Improving a minibinder against a Kribbella fibronectin type-III domain

The binder covers a surface made largely of beta strands, with adjoining loops, on a fibronectin type-III domain-containing protein from Kribbella. It is a 70-residue minibinder with two helices and an acidic tail. All structures and binding effects described here are computed, not measured.

Target sequence: MAAVVVGALAVVNRKDQSDHQPISGSTPSPASTPALVVKLQPPADHSTYVELTWTGPPDVNYAVVVAQVGKPADLKLVYKRTKYKVAVVPGVQYCFAVQATDGINTTETDPRPVRDAQCAH

Starting binder: PTAKELLRQIFKITSIYFRNRQEGPDPELERELKRSLRMLLKRFREAMENNPEEFEDPDDDDDAEEEEEQ

Predicted structure:
Amino acid sequence: MAAVVVGALAVVNRKDQSDHQPISGSTPSPASTPALVVKLQPPADHSTYVELTWTGPPDVNYAVVVAQVGKPADLKLVYKRTKYKVAVVPGVQYCFAVQATDGINTTETDPRPVRDAQCAH
Amino acid sequence: PTAKELLRQIFKITSIYFRNRQEGPDPELERELKRSLRMLLKRFREAMENNPEEFEDPDDDDDAEEEEEQ
């Protein structure tokens, strides 16, 4: 498995990969690599748009996943932002999530609903 | 491919990866998705090393809706 761990924080430590990389390529213990942790706050529903706010590491890239119930999800690149306004159809149910990557790992938050949507876990 | 395009692909594969894991995962698909993510992340790091200034524009993402993946 790559250095990415499914929602867990298992650290790529002592892998048997002697890839001869310069030492800078090794990530020995969790203390050297900050966790990629993102927390999506409850969405603020303003009828024609929803304001999303999240916390996470600085200087990483984010994307917003917009899932209108009954339609395929859409992905919006928001780069280094930690908030974003999504135009929505009034009265329609949506689920939102935020993805992040630091170029080494990738992660996705649990989905958050508006308008009483039931979001898949 | 540019760093922006690679980033979009990384996030699209990320969505598929987490969806597959939560709804009764297919282990072969999971392995292929992890392999794809590893490759894309490496290419993204390489692209960022070559042209880091491409990521200064937080307000202009309309091309995220283009048919890159359609």
């Amino acid at each position: 498995m790559a250095a990415v761990v499914v929602g867990a924080l298992a650290v790529v430590n002592r892998k048997d990969q002697s890839d001869h990389q310069p030492i800078s390529g090794s990530t020995p213990s969790p203390a050297s690599t900050p966790a990629l942790v993102v927390k999506l706050q409850p969405p603020a529903d303003h009828s024609t748009y929803v304001e999303l706010t999240w916390t996470g590491p600085p200087d990483v890239n984010y994307a917003v996943v917009v899932a209108q119930v009954g339609k395929p999800a859409d992905l919006k690149l928001v780069y280094k932002r930690t908030k974003y306004k999504v135009a929505v159809v009034p009265g329609v149910q949506y689920c939102f999530a935020v993805q992040a990557t630091d170029g080494i790992n990738t992660t996705e938050t649990d989905p958050r609903p508006v308008r009483d949507a039931q979001c898949a876990h | 491919p540019t760093a922006k395009e690679l980033l979009r692909q990384i996030f699209k594969i990320t969505s598929i990866y987490f969806r597959n894991r939560q709804e009764g995962p297919d282990p072969e698909l999971e392995r292929e998705l992890k392999r794809s993510l590893r490759m894309l992340l490496k290419r993204f790091r390489e692209a960022m090393e070559n042209n880091p200034e491409e990521f200064e524009d937080p307000d202009d993402d309309d091309d995220a809706e283009e048919e890159e993946e359609q």

At the start, the binder's first helix lies across the strands, from target Leu77 and Tyr79 past Gln99 to Thr106 and Glu108. The second helix meets the target loop at Gly103 and Ile104, and the tail reaches back to target Tyr79. Each mutant is compared with the parent sequence, meaning the best design up to that point, and substitutions always refer to the binder.

The E49K/D63E mutant is predicted to bind about the same as the parent sequence. Position 49 in the second helix reverses its charge, and position 63 in the tail gains a methylene. The binder settles a little differently, but neither site holds a lasting contact before or after, and the substitutions are dropped.

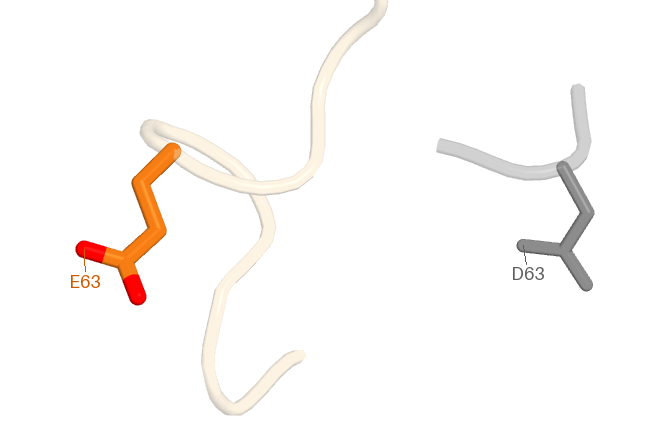
D63E, with the old binder overlaid on the new pose, the old side chain gray and the new one orange; target residues, blue in these close-ups, are too distant to appear. Dashes in these pictures mark polar contacts in a single prediction; the description keeps to bonds found in a majority of the models.

After Y17F/D59S, the modelled binder holds the target about as tightly as before. It loses a hydroxyl in the first helix and a negative charge in the tail. Neither position engages the target consistently in either form, and the parent sequence stays.

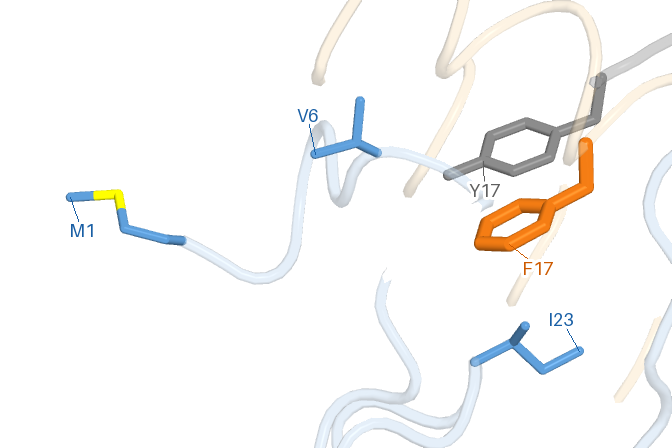
Y17F with target Met1, Val6 and Ile23.

With R38H/L41A, predicted recognition of the target matches that of the parent sequence. In the second helix, Leu41 rests against target Gly103 and Ile104, which alanine only grazes as the binder repositions. Position 38 has no stable contact either way. The leucine's packing seems dispensable here, but the mutant is not kept.

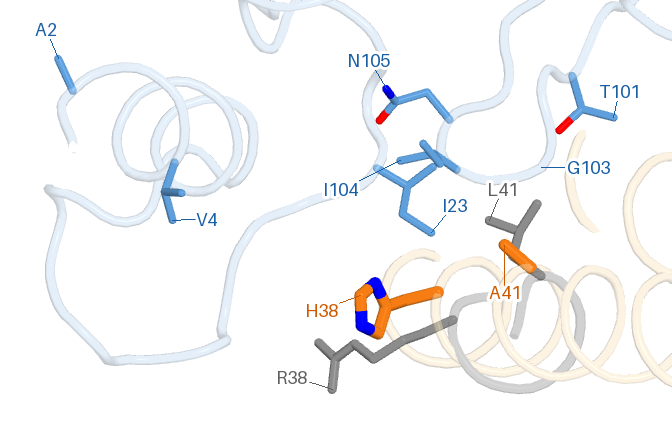
L41A and R38H near target Thr101, Gly103, Ile104 and Asn105.

For F11L/R38Q, predicted affinity falls sharply. In the first helix, Phe11 spreads over target Asn61, Tyr62, Ala63, Leu75, Leu77, Gln99, Ala100 and Thr101. Leucine retains only Ala63, Leu75 and Gln99, adding a backbone hydrogen bond to the last. The binder moves, its Leu7 leaving target Tyr79 and its Arg8 leaving target Leu77. Position 38 remains unengaged, so the likely cause is the loss of a broad, flat ring suited to this patch.

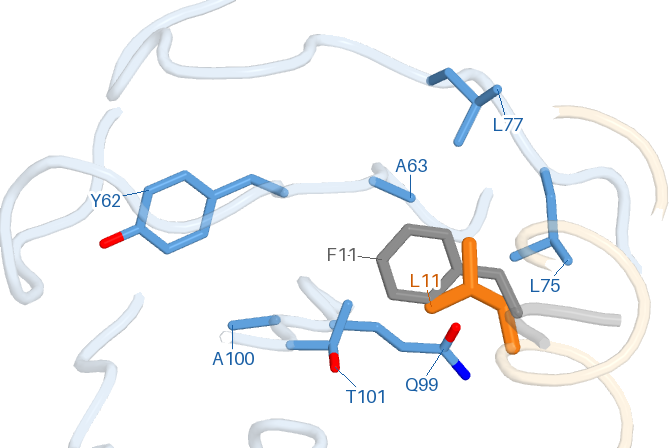
F11L among target Tyr62, Ala63, Leu75, Leu77, Gln99 and Thr101.

The L7I/Y17L mutant is expected to bind more weakly than the parent sequence. Leu7, one helical turn from Phe11, touches target Asn61, Leu77 and Tyr79, whereas isoleucine reaches only Asn61. Binder Phe55 also loses target Tyr79, and Phe18 loses target Thr107, though Leu41 gains target Thr106. With position 17 making no firm contact, isoleucine's branching close to the backbone is the more plausible problem.

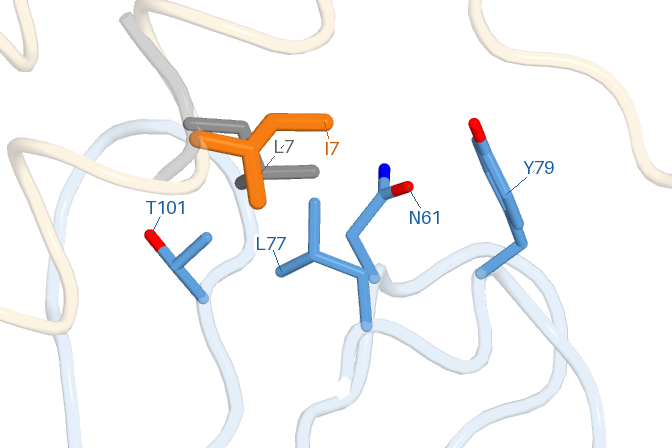
L7I beside target Asn61, Leu77, Tyr79 and Thr101.

After F11T/K12R, the computed hold on the target is looser. Threonine keeps only target Ala63 and Gln99, again with a backbone hydrogen bond to Gln99, and the binder shifts. Arg12 gives up the lysine's faint contact with target Leu75. The missing ring is again the likely cause, although the contacts do not explain why this mutant suffers less than the one with leucine.

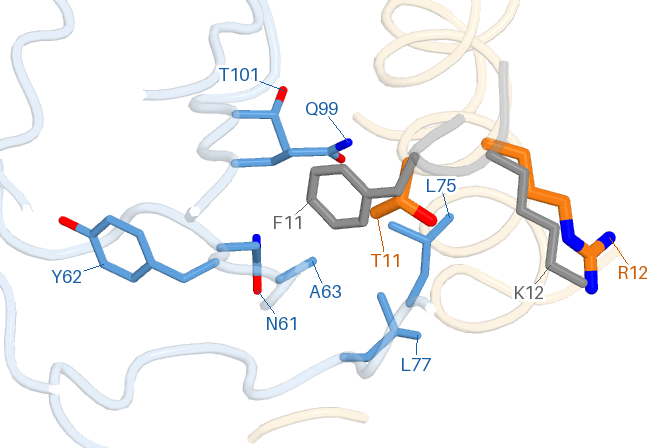
F11T and K12R near target Ala63, Leu75, Leu77 and Gln99.

In S15T/P58L, predicted recognition improves. Thr15 in the first helix preserves the serine's hydrogen bond to target Gln99 while adding a methyl group. In the tail, Leu58 lies against target Tyr79, where proline had no lasting contact, and the binder adjusts its position. Covering that aromatic ring with a hydrophobic side chain may help, but either substitution could contribute. This mutant becomes the parent sequence.

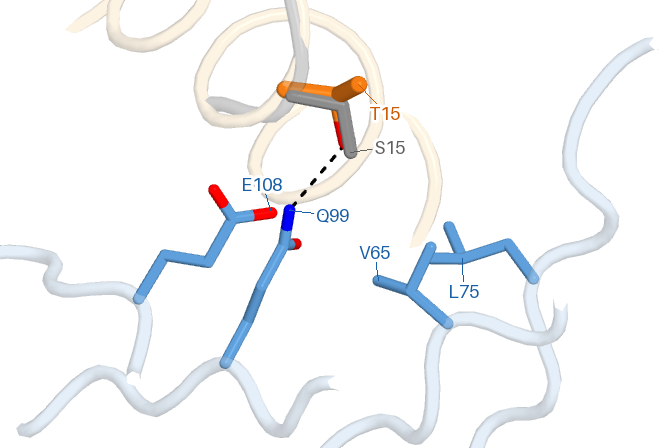
S15T with target Val65, Leu75, Gln99 and Glu108.

Predicted affinity for K4R/R8A stays about the same, and the pair is not carried forward. At the start of the first helix, Arg4 brushes target Leu77 and Tyr79 as lightly as lysine does. Despite some movement of the binder, Ala8 still meets target Leu77, suggesting that the arginine's length and charge are not needed for this contact.

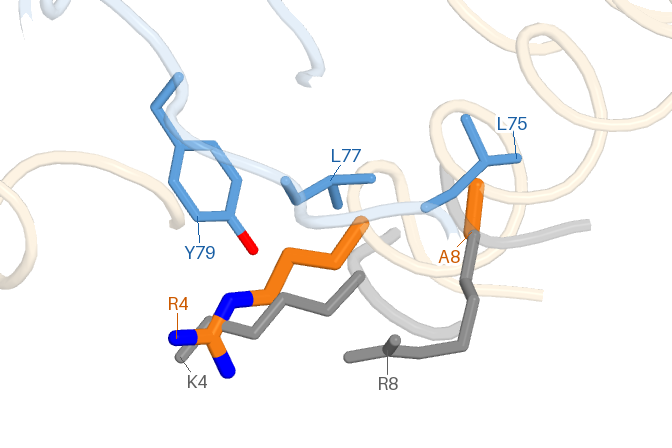
K4R and R8A near target Leu75, Leu77 and Tyr79.

K4H/R8L is predicted to bind much like the parent sequence. His4 replaces a glancing contact with a hydrogen bond to target Tyr79, and Leu8 takes over the contact with target Leu77. A hydrogen bond at an interface edge competes with water, which may explain the lack of gain. Neither substitution is retained.

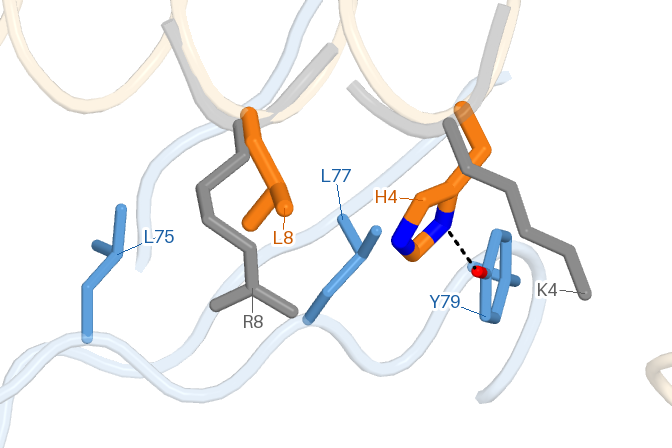
R8L and K4H near target Leu75, Leu77 and Tyr79.

After F18Y/Q22A, the binder is expected to hold the target more tightly. At the far end of the first helix, Tyr18 keeps the ring against target Thr107 and Glu108 and adds a hydroxyl, which may suit these polar surroundings. Ala22 loses the glutamine's hydrogen bond to the backbone of target His121 and only skims that residue. The binder also shifts, and the contacts alone do not explain the gain. Both substitutions enter the parent sequence.

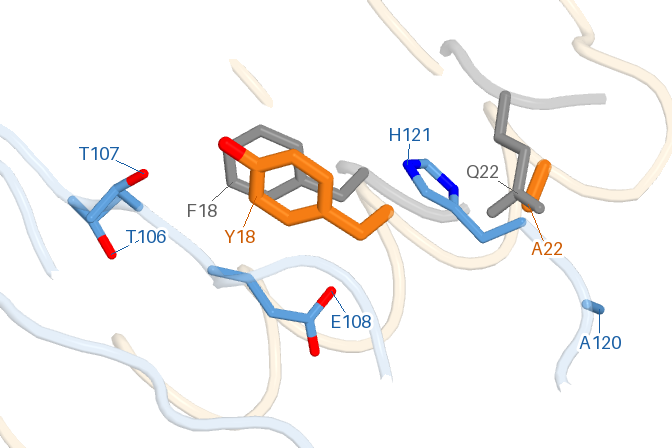
F18Y and Q22A with target Thr107, Glu108, Ala120 and His121.

With Y18L/D59Y, predicted recognition is far poorer. Leu18 touches target Glu108 but loses Thr107, while Tyr59 in the tail makes only a marginal approach to target Tyr79 and Arg81. Binder Phe11 loses target Asn61, and Leu41 loses target Asn105. A flat ring probably covers the strand better than leucine does, though the tail substitution may share the blame.

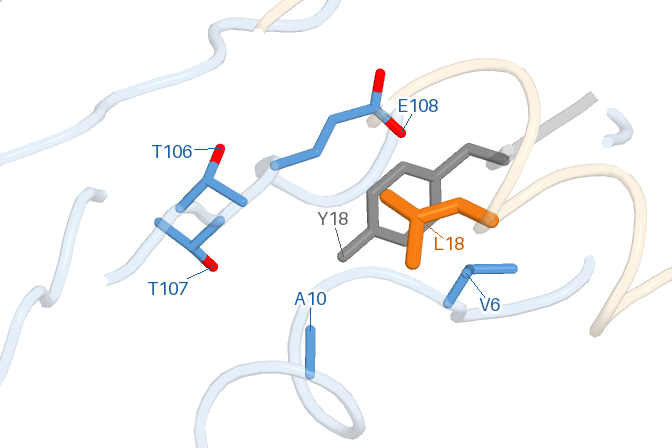
Y18L near target Thr106, Thr107 and Glu108.

For R8Y/Y18D, predicted affinity goes down. Tyr8 extends over target Leu75 as well as Leu77, but Asp18 replaces the ring's packing with a negative charge beside target Glu108. The binder moves, and its Phe11, Leu37 and Leu41 each shed contact, though Phe11 gains a backbone hydrogen bond to target Gln99. Ring loss and repulsion are plausible causes, but the contacts do not show why the drop is smaller than with Leu18.

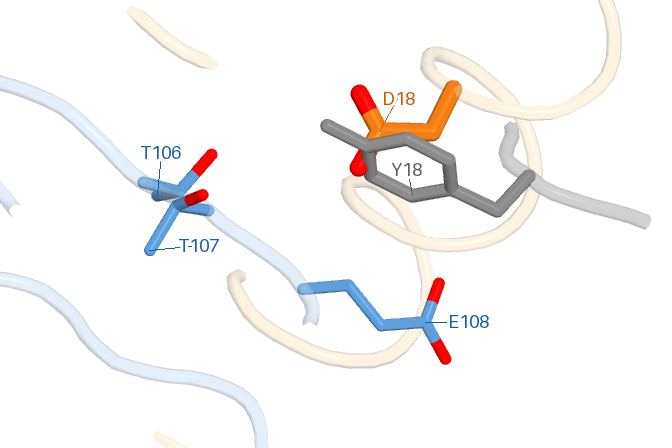
Y18D near target Thr106, Thr107 and Glu108.

The L41M/E69Q mutant and the parent sequence are predicted to bind about equally. Flexible Met41 keeps target Gly103, Ile104 and Asn105 and also reaches Thr106, while position 69 near the tail's tip remains free. As with alanine earlier, side-chain size at position 41 seems to matter little, and leucine stays.

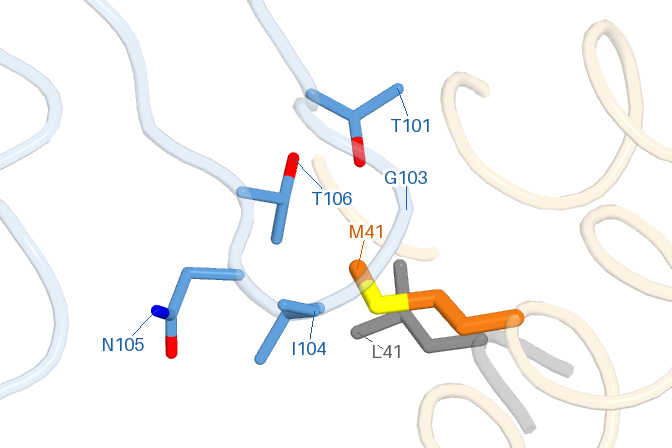
L41M with target Gly103, Ile104, Asn105 and Thr106.

After F55L/D60P, the modelled binder grips the target more tightly. In the tail, Leu55 only brushes target Tyr79, where phenylalanine sat firmly. Asp60 scarcely reaches target Arg81, but Pro60 nestles against target Leu77, Val78, Tyr79, Arg81 and Tyr84, with a backbone hydrogen bond to Lys76. Its rigid, nonpolar ring may help seat the tail.

Elsewhere, binder Tyr17 and Tyr18 gain target Ile23, and Tyr18 forms a hydrogen bond to the backbone of target Gln21. Binder Leu41 loses target Ile104 and Asn105, and Phe11 loses target Asn61. With changes this widespread, the gain belongs to the pair, which joins the parent sequence.

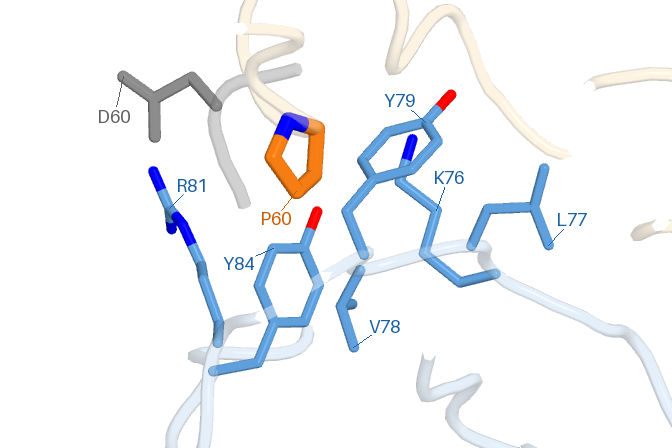
D60P with target Lys76, Leu77, Val78, Tyr79, Arg81 and Tyr84, the old binder overlaid on the new pose.

In K4R/L7A, predicted recognition is much poorer. Ala7 loses the leucine's contacts with target Asn61, Leu77 and Tyr79. A hydrogen bond from Arg4 to target Tyr79 does not compensate, nor do added contacts from binder Leu41 and Leu55. Since K4R appeared in an earlier neutral mutant, the missing leucine is the probable cause.

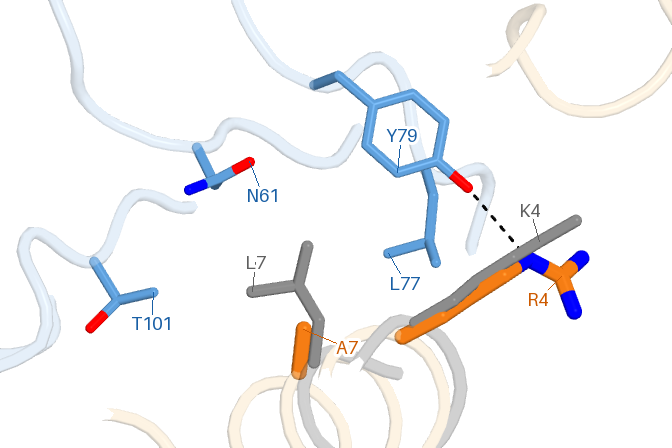
L7A and K4R near target Asn61, Leu77 and Tyr79.

Predicted affinity for P25G/D61G is essentially unchanged. Position 25, between the helices, stays clear of the target. In the tail, Gly61 trades the aspartate's salt bridge with target Arg81 for a backbone-to-backbone hydrogen bond with target Leu77. Binder Asp59 also loses its bridge to Arg81, and Pro60 loses target Lys76 and Tyr79, while Leu55 gains Tyr79. The exchanges may roughly cancel, and the parent sequence stands.

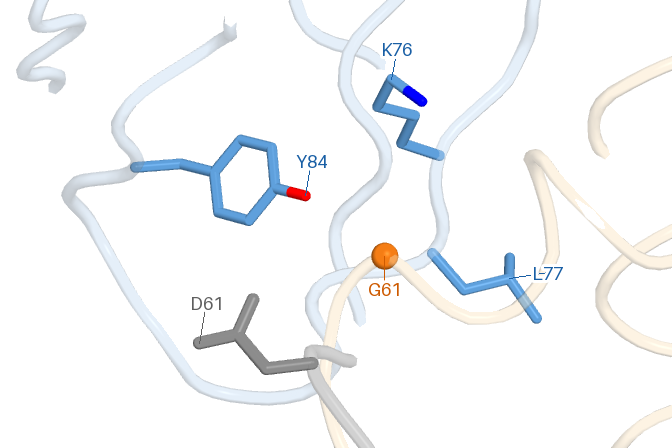
D61G near target Lys76, Leu77 and Tyr84.

E5R/D61G is also predicted to bind about as well as the parent sequence, and is not kept. Position 5 in the first helix reverses charge without engaging the target. Gly61 again bonds to the backbone of target Leu77, and Leu55 gains target Tyr79. The salt bridges to target Arg81 disappear, along with Pro60's bond to target Lys76 and Arg8's contact with target Leu77. The tail appears to have comparable ways of attaching.

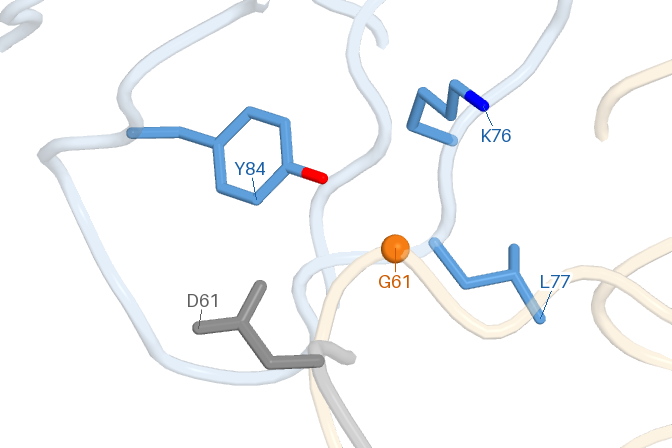
D61G in the E5R/D61G mutant, near target Lys76, Leu77 and Tyr84.

The best design overall carries S15T/F18Y/Q22A/F55L/P58L/D60P. It is predicted to bind far better than the starting binder, with a confidently modelled interface.

Final binder: PTAKELLRQIFKITTIYYRNRAEGPDPELERELKRSLRMLLKRFREAMENNPEELEDLDPDDDAEEEEEQ

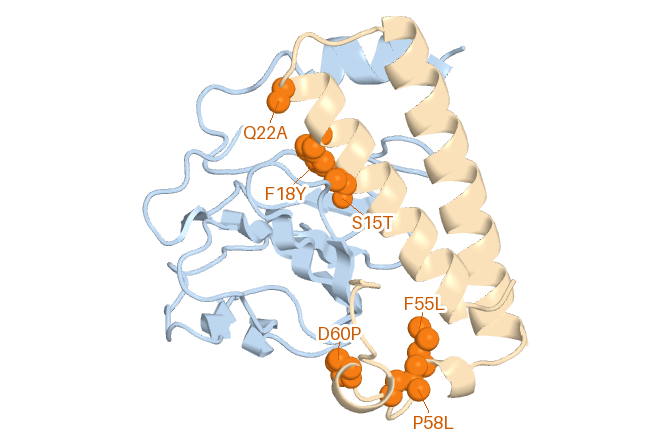
The final complex, with the target pale blue, the binder pale orange and side chains that differ from the start as orange spheres.

Against this target, the predictions favor three anchors on the binder's first helix: leucine at position 7 against target Asn61, Leu77 and Tyr79, phenylalanine at 11 over the patch around target Ala63, Leu75 and Gln99, and an aromatic ring at 18, tyrosine in the best design, against target Thr107 and Glu108. Between them, small hydroxyl-bearing side chains at 14 and 15 form hydrogen bonds to target Thr106 and Gln99. In the tail, the favored designs place leucine at 58 on target Tyr79 and proline at 60 by target Val78 and Tyr84, though each arrived with a partner substitution.

The predictions tolerate variety at binder positions 4, 8 and 41, and the tail's salt bridges to target Arg81 appear replaceable. They argue against isoleucine or alanine at 7, against giving up the rings at 11 and 18, and against a negative charge at 18 beside target Glu108.